Mutating a nanobody against a DUF7673 protein

The target was a DUF7673 domain-containing protein from Burkholderiales, possibly just one domain of it. All structures and outcomes here came from computation, not measurement.

Target sequence: MAALCRLLKIAQGDSGQCRHVAGFLLSLYNGNRFKMDLTDFRCLDQAIFADCLAVLKMDYRPAMEVHCYFLNGGEIFEQLAADWNIRDYSLEVPR

Starting nanobody sequence: QVQLQESGGGLVQAGGSLRLSCAASGRTDGIVTEGWFRQAPGKEREFVATIILEVDLTYYTDSVKGRFTISRDNAKNTVYLQMNSLKPDDTAVYYCAALIVYEDEDGQDKPDEYWGQGTQVTVSS

Co-folded model of the target and the binder:
């Protein structure tokens, strides 16, 4: 839980790492809409990468979706996507 | 196992200010997020403002941005909502809420929600 909160704060920053963390969190939030390039992990500081691994362990057999750990989780993650203009594959023309 | 006590509601003229308080007691060590929701008559309860305690991140619904401020006094386990430039549309019952994460018997985090009883805020024109 603490790792998820730390990553969410990092994703609010303004660096290239922050964007990669945002992409990671969004891909867990809605994997149909948001995709992550796994090589983006190579850009992360070791402590941030360790937090990503902790969140993956939590989400492997989740009691709840990642956004449900926050009172306004849906608003948080949608705002994150909008702030970074993250590509939303649900808006893509099929075929 | 957590009690939330709201205070600070009342009647105020448009353009006025109120400060709501939400004191948490009981087993508060697992609180991840606290915040305020409101429900006007005939409407669904809506998100107003929340704070993620460990990292001090705040979120606001669009209609209150720039007018409302959520804050926390860690020593008192109390969350505040400072409401400025109040409008008649802000009239509602305001509920304090807390989300607590417990570890279950399998070692997984399990969220649970706790709510106050609500405090009436009425903004007259």
């Amino acid at each position: 839980m603490a790792a998820l909160c730390r990553l969410l704060k990092i994703a609010q920053g303004d660096s290239g790492q922050c964007r990669h963390v945002a992409g990671f969190l969004l891909s867990l939030y809605n994997g149909n809409r948001f995709k992550m390039d796994l090589t983006d992990f190579r850009c992360l500081d070791q402590a941030i990468f360790a937090d990503c691994l902790a969140v993956l362990k939590m989400d492997y057999r989740p009691a709840m979706e990642v956004h449900c750990y926050f009172l306004n989780g849906g608003e948080i993650f949608e705002q994150l996507a909008a702030d970074w203009n993250i590509r939303d594959y649900s808006l893509e023309v099929p075929r | 196992q957590v009690q939330l006590q709201e205070s600070g509601g009342g009647l105020v003229q448009a353009g006025g200010s109120l400060r709501l308080s939400c004191a948490a007691s009981g087993r508060t060590d697992g609180i991840v997020t606290e915040g305020w929701f409101r429900q006007a008559p005939g409407k669904e309860r809506e998100f107003v403002a929340t704070i993620i305690l460990e990292v001090d991140l705040t979120y606001y619904t669009d209609s209150v941005k720039g007018r409302f401020t959520i804050s926390r006094d860690n020593a008192k386990n109390t969350v505040y909502l400072q409401m400025n430039s109040l409008k008649p549309d802000d009239t509602a019952v305001y509920y304090c809420a807390a989300l607590i994460v417990y570890e279950d018997e399998d070692g997984q985090d399990k969220p649970d929600e706790y709510w106050g009883q609500g405090t009436q805020v009425t903004v007259s024109s």

Residues are numbered sequentially along each chain, and all mutations were in the binder.

In the starting model, the binder's CDR2 lay along the target helix bearing Cys5, Leu8, Lys9 and Gln12. CDR1, CDR3 and nearby framework residues gathered around the target's Tyr69 and the following loop of Phe70, Leu71 and Asn72. Each step was built on and compared with the reference, the best design so far, initially this one.

Step 1. With L99F introduced, binding was predicted to weaken. In CDR3, Leu99 had rested against the target's Tyr69, Phe70 and Leu71. The variant could not be placed reliably on the target, perhaps because a rigid ring fitted this hydrophobic patch less well than leucine.

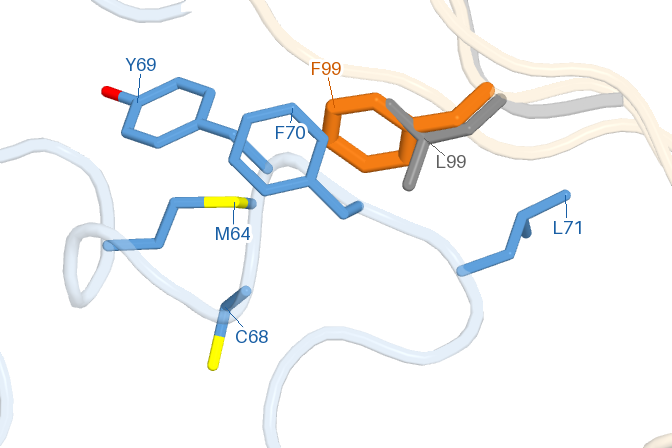
Close-up of L99F with target Tyr69, Phe70 and Leu71, showing the old side chain in gray, the new in orange and target residues in blue. These views use one predicted model apiece and draw its polar contacts as dashes; the description keeps to bonds found in a majority of the models.

Step 2. Once T33D/L57N was in place, the binder was expected to bind more loosely, and its position became uncertain. CDR1's Thr33 had touched target Phe70 and Leu71, and CDR2's Leu57 had covered target Leu8, Lys9 and Gln12. Either a charge beside hydrophobic residues or the loss of leucine's nonpolar surface could have been responsible.

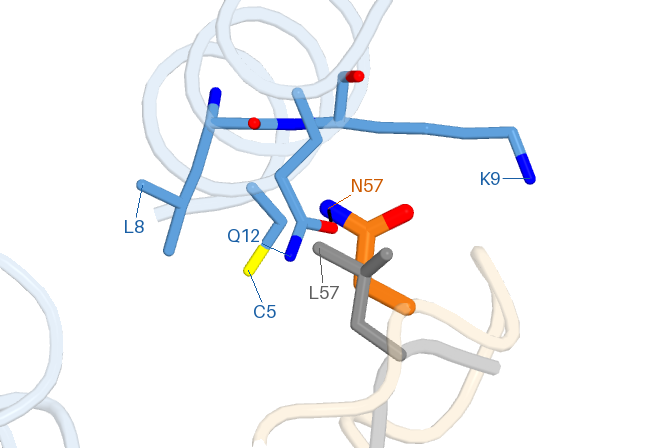
L57N beside target Cys5, Leu8, Lys9 and Gln12.

Step 3. For Y59K/E113S, the computed consequence was a loss in binding. Tyr59 in CDR2 had hydrogen-bonded to target Gln12 and leaned on Ile76, while Glu113 in CDR3 had met target Leu71. Lysine might suit Ile76 poorly and serine might fall short of Leu71, but no dependable model emerged.

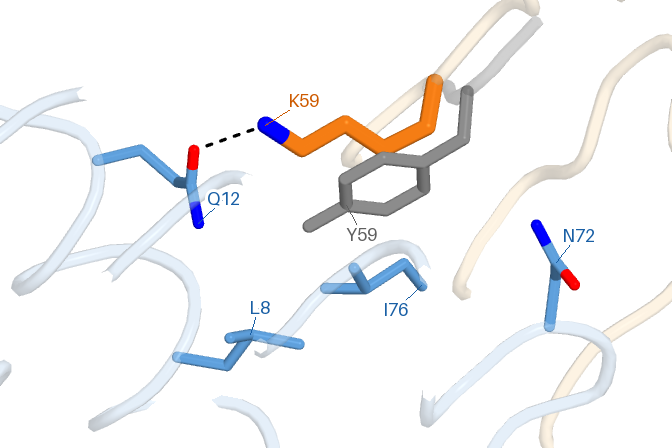
Y59K with target Leu8, Gln12, Asn72 and Ile76.

Step 4. When T50R was introduced, predicted binding weakened sharply. Thr50 in CDR2 had sat against target Leu71 and Asn72, hydrogen-bonding to the latter. The variant found no convincing placement, suggesting that long, charged arginine could not be accommodated there.

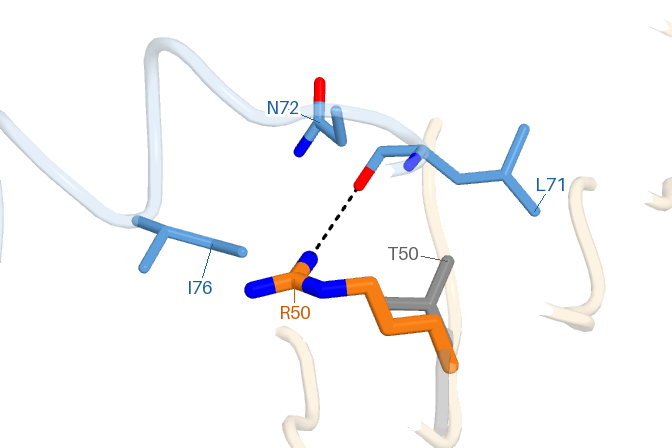
T50R near target Leu71, Asn72 and Ile76.

Step 5. Carrying Y59L, the binder was predicted to bind more tightly, and this became the reference. Leucine gave up the hydrogen bond to target Gln12 but lay against both Gln12 and Ile76, so a compact nonpolar contact apparently sufficed. The binder's Glu54 and Val55 gained contacts with target Cys5 and Arg6, respectively, and its Asp109 traded a backbone hydrogen bond to target Tyr69 for a side-chain one. Binder Leu99 lost target Phe70, and binder Gln108 lost its bond to the target's Arg61 backbone.

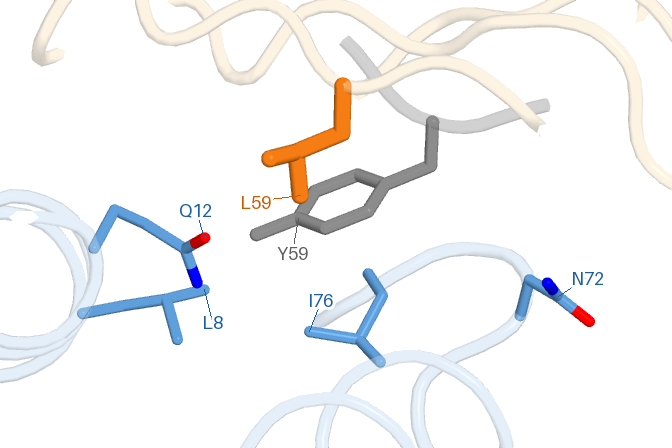
Y59L with target Leu8, Gln12, Asn72 and Ile76.

Step 6. The modelled effect of V55W/L59Q was a large loss, with no trustworthy complex. Val55 in CDR2 had nestled against target Cys5, Arg6 and Lys9, its backbone hydrogen-bonded to Lys9. Tryptophan may have crowded that helix, or glutamine may have been a poor replacement for leucine beside target Ile76.

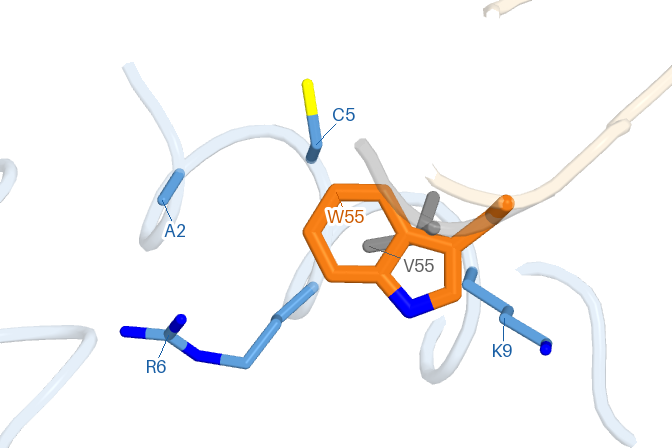
V55W beside target Ala2, Cys5, Arg6 and Lys9.

Step 7. Introducing T33S/D106S lowered predicted affinity. Thr33 had contacted target Phe70 and Leu71 and hydrogen-bonded to the Leu71 backbone, whereas serine only grazed Leu71. CDR3 position 106 had no lasting target contact either way, and binder Leu99 regained target Phe70. The lost contacts might have mattered, but neither mutation could be singled out.

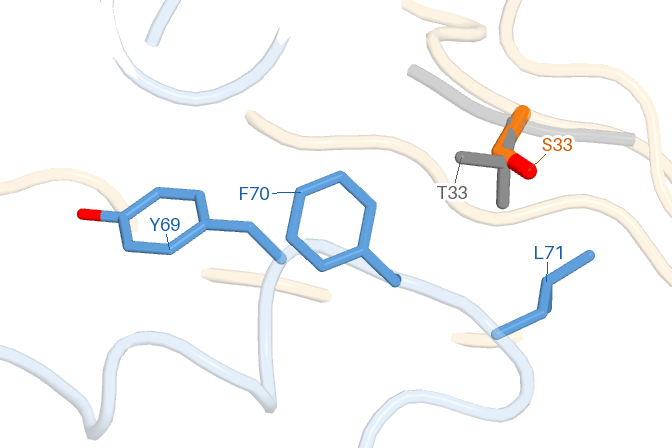
T33S with target Tyr69, Phe70 and Leu71.

Step 8. Once A98V/K110W was made in CDR3, the expected grip was looser. Position 98 still only brushed target Leu71. Lys110 had skimmed target Met64, while tryptophan settled against Ala63 and Met64. Binder Leu99 and Pro111 also gained contacts, but Asp109 reverted to bonding target Tyr69 through its backbone. More contact did not mean a better prediction, and the cause remained unclear.

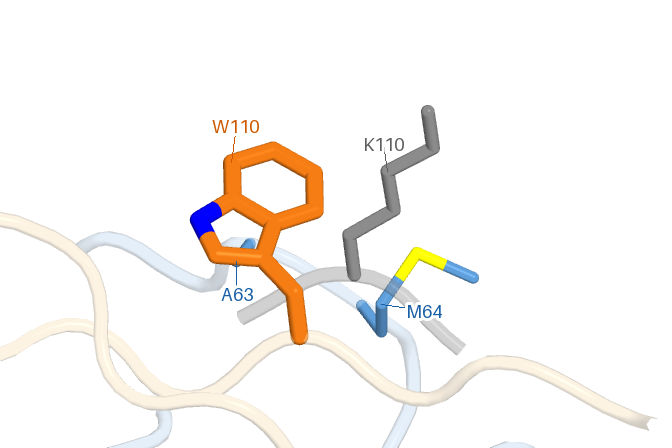
K110W beside target Ala63 and Met64.

Step 9. For T33S/D56G, the prediction was a large loss in binding, and the complex could not be modelled with confidence. Thr33 had engaged target Phe70 and Leu71, while Asp56 had no persistent target contact. Glycine might have made CDR2 too flexible, though its effect was not isolated.

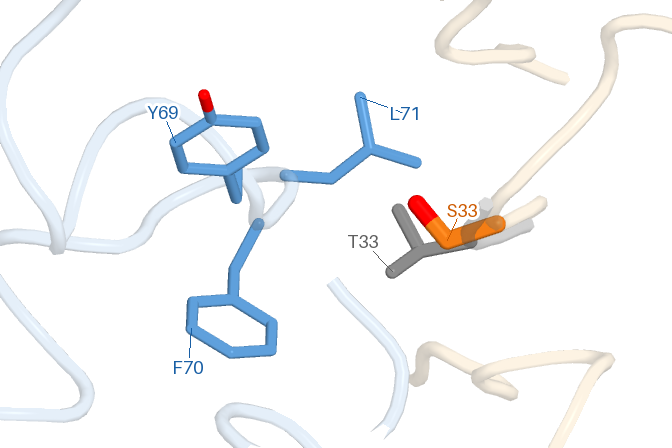
T33S near target Tyr69, Phe70 and Leu71.

Step 10. With V32N/P111A introduced, binding was predicted to improve, and both mutations joined Y59L in the reference. In CDR1, asparagine kept valine's contact with target Met1 and added a hydrogen bond to the target's Tyr69 backbone. In CDR3, alanine touched target Met64 as proline had. Binder Thr50 and Leu99 picked up target Asn72 and Phe70, respectively. The new bond was a plausible contributor, but the mutations were never tested apart.

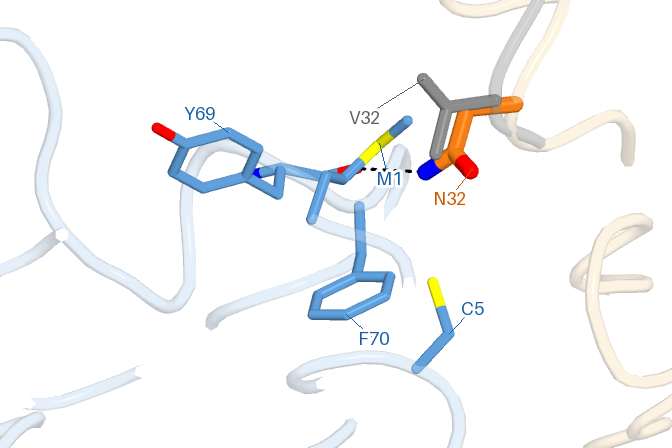
V32N with target Met1, Cys5, Tyr69 and Phe70.

Step 11. Given V55A, the binder was computed to bind more loosely. Alanine retained target Cys5 and Lys9, including the backbone hydrogen bond, but no longer reached Arg6. Valine's extra methyl groups probably helped fill the space against this helix.

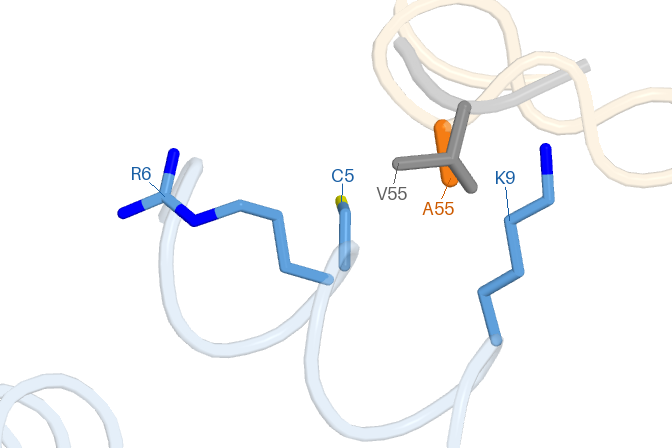
V55A beside target Cys5, Arg6 and Lys9.

Step 12. V101I made little difference to predicted binding, so valine stayed. Both side chains at this CDR3 position met target Met1 and Tyr69. The extra carbon seemed to be tolerated without adding anything useful.

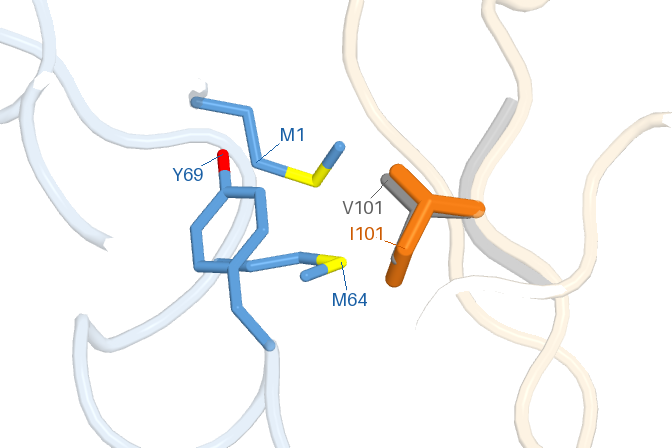
V101I with target Met1, Met64 and Tyr69.

Step 13. When D56E/L57N was introduced, modelled binding weakened. Position 56 lost its faint touch on target Lys9. Asn57 kept Lys9 and hydrogen-bonded to target Gln12, but lost Leu8. Binder Ile52 reached Leu8 instead, and binder Leu59 shifted from target Gln12 to Gln79. As in step 2, losing leucine's hydrophobic cover may have hurt, although L57N was never tried alone.

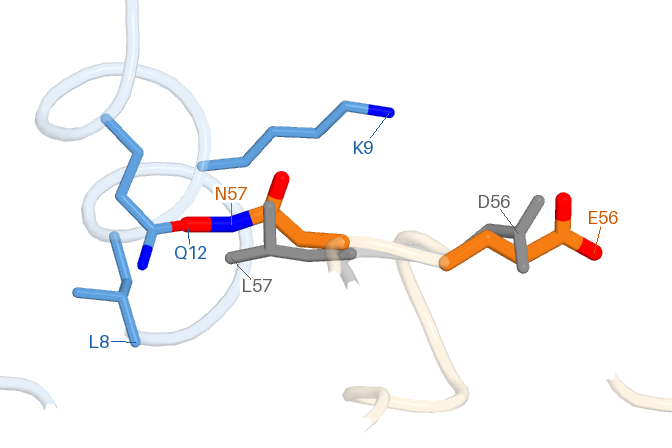
L57N and D56E near target Leu8, Lys9 and Gln12.

Step 14. With G35L, the binder was expected to bind far more loosely, and no reliable arrangement was found. Gly35 in CDR1 had only just touched target Leu71. Its lack of a side chain probably left room that the target's leucine needed.

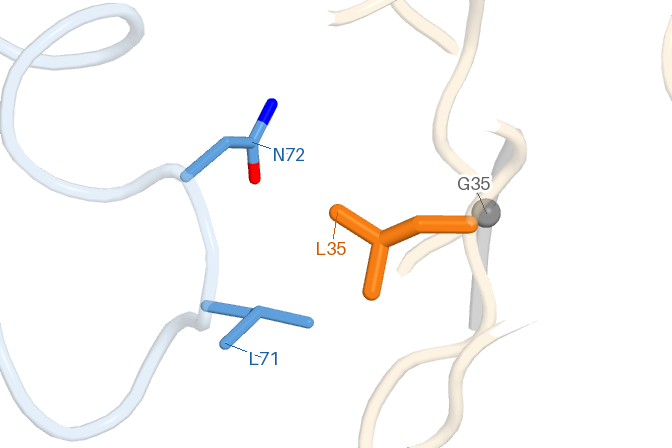
G35L beside target Leu71 and Asn72.

Step 15. The computed consequence of V101P was a large loss in binding. Proline kept target Met1 but lost Tyr69, and binder Asn32 and the Asp109 side chain both lost their hydrogen bonds to that tyrosine. A backbone bond from Asp109 to Tyr69 and a contact between binder Lys110 and target Ala63 evidently did not compensate. Proline's constrained backbone may have reshaped CDR3.

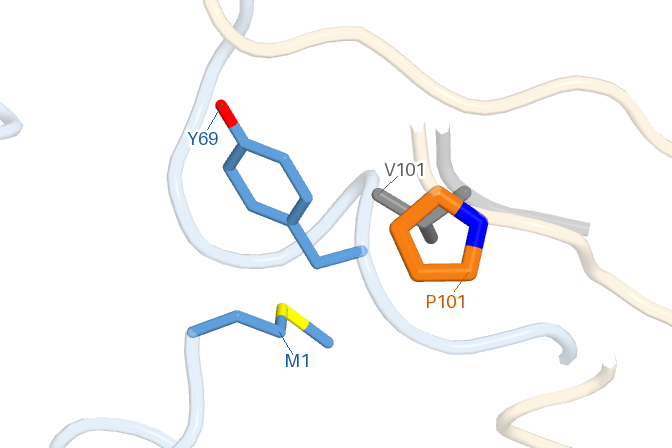
V101P with target Met1 and Tyr69.

Step 16. When T33S was introduced alone, predicted binding improved, and the variant became the reference. Thr33 had by now only rested against target Leu71, whereas serine hydrogen-bonded to its backbone. Binder Thr50 lost its contact with target Asn72. The smaller side chain may have positioned its hydroxyl better. Steps 7 and 9 had included second mutations and lacked V32N/P111A, and either difference could explain the contrast.

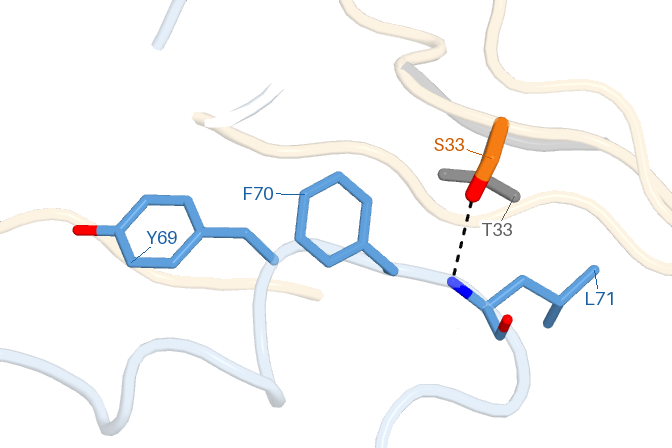
T33S beside target Tyr69, Phe70 and Leu71.

The best design overall carried V32N/T33S/Y59L/P111A. It was predicted to bind far better than the starting design, with a confidently modelled interface.

Final sequence: QVQLQESGGGLVQAGGSLRLSCAASGRTDGINSEGWFRQAPGKEREFVATIILEVDLTLYTDSVKGRFTISRDNAKNTVYLQMNSLKPDDTAVYYCAALIVYEDEDGQDKADEYWGQGTQVTVSS

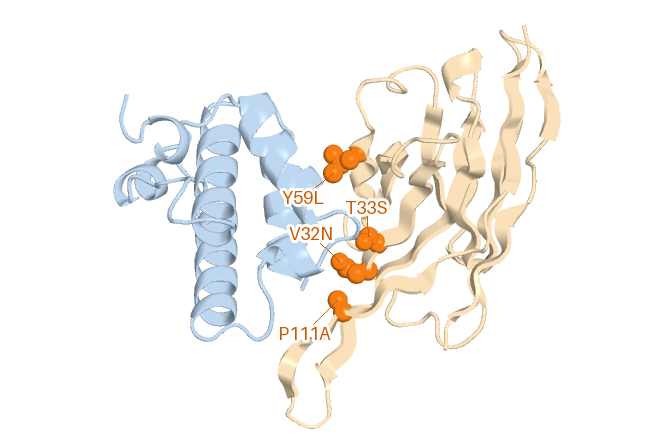
The whole final complex, with the target in pale blue, the binder in pale orange and side chains that differ from the start as orange spheres.

Against this target, the predictions favored modestly sized nonpolar side chains along the helices: binder Val55 against target Cys5, Arg6 and Lys9, Leu57 against Leu8, Lys9 and Gln12, and Leu59 against Gln12 and Ile76. Around target Tyr69, Phe70 and Leu71, they favored leucine at binder position 99, valine or isoleucine at 101, and little bulk at 35 and 50. Polar groups completed the best model, with binder Asn32 and Ser33 bonding to the target's Tyr69 and Leu71 backbones, and binder Asp109 to Tyr69.

The predictions argued against large side chains at binder positions 35 and 50, phenylalanine at 99, alanine at 55 and proline at 101. Tryptophan at 55 or 110, aspartate at 33 and polar replacements for the leucines at 57 and 59 also looked unfavorable, though only paired mutations supported that caution.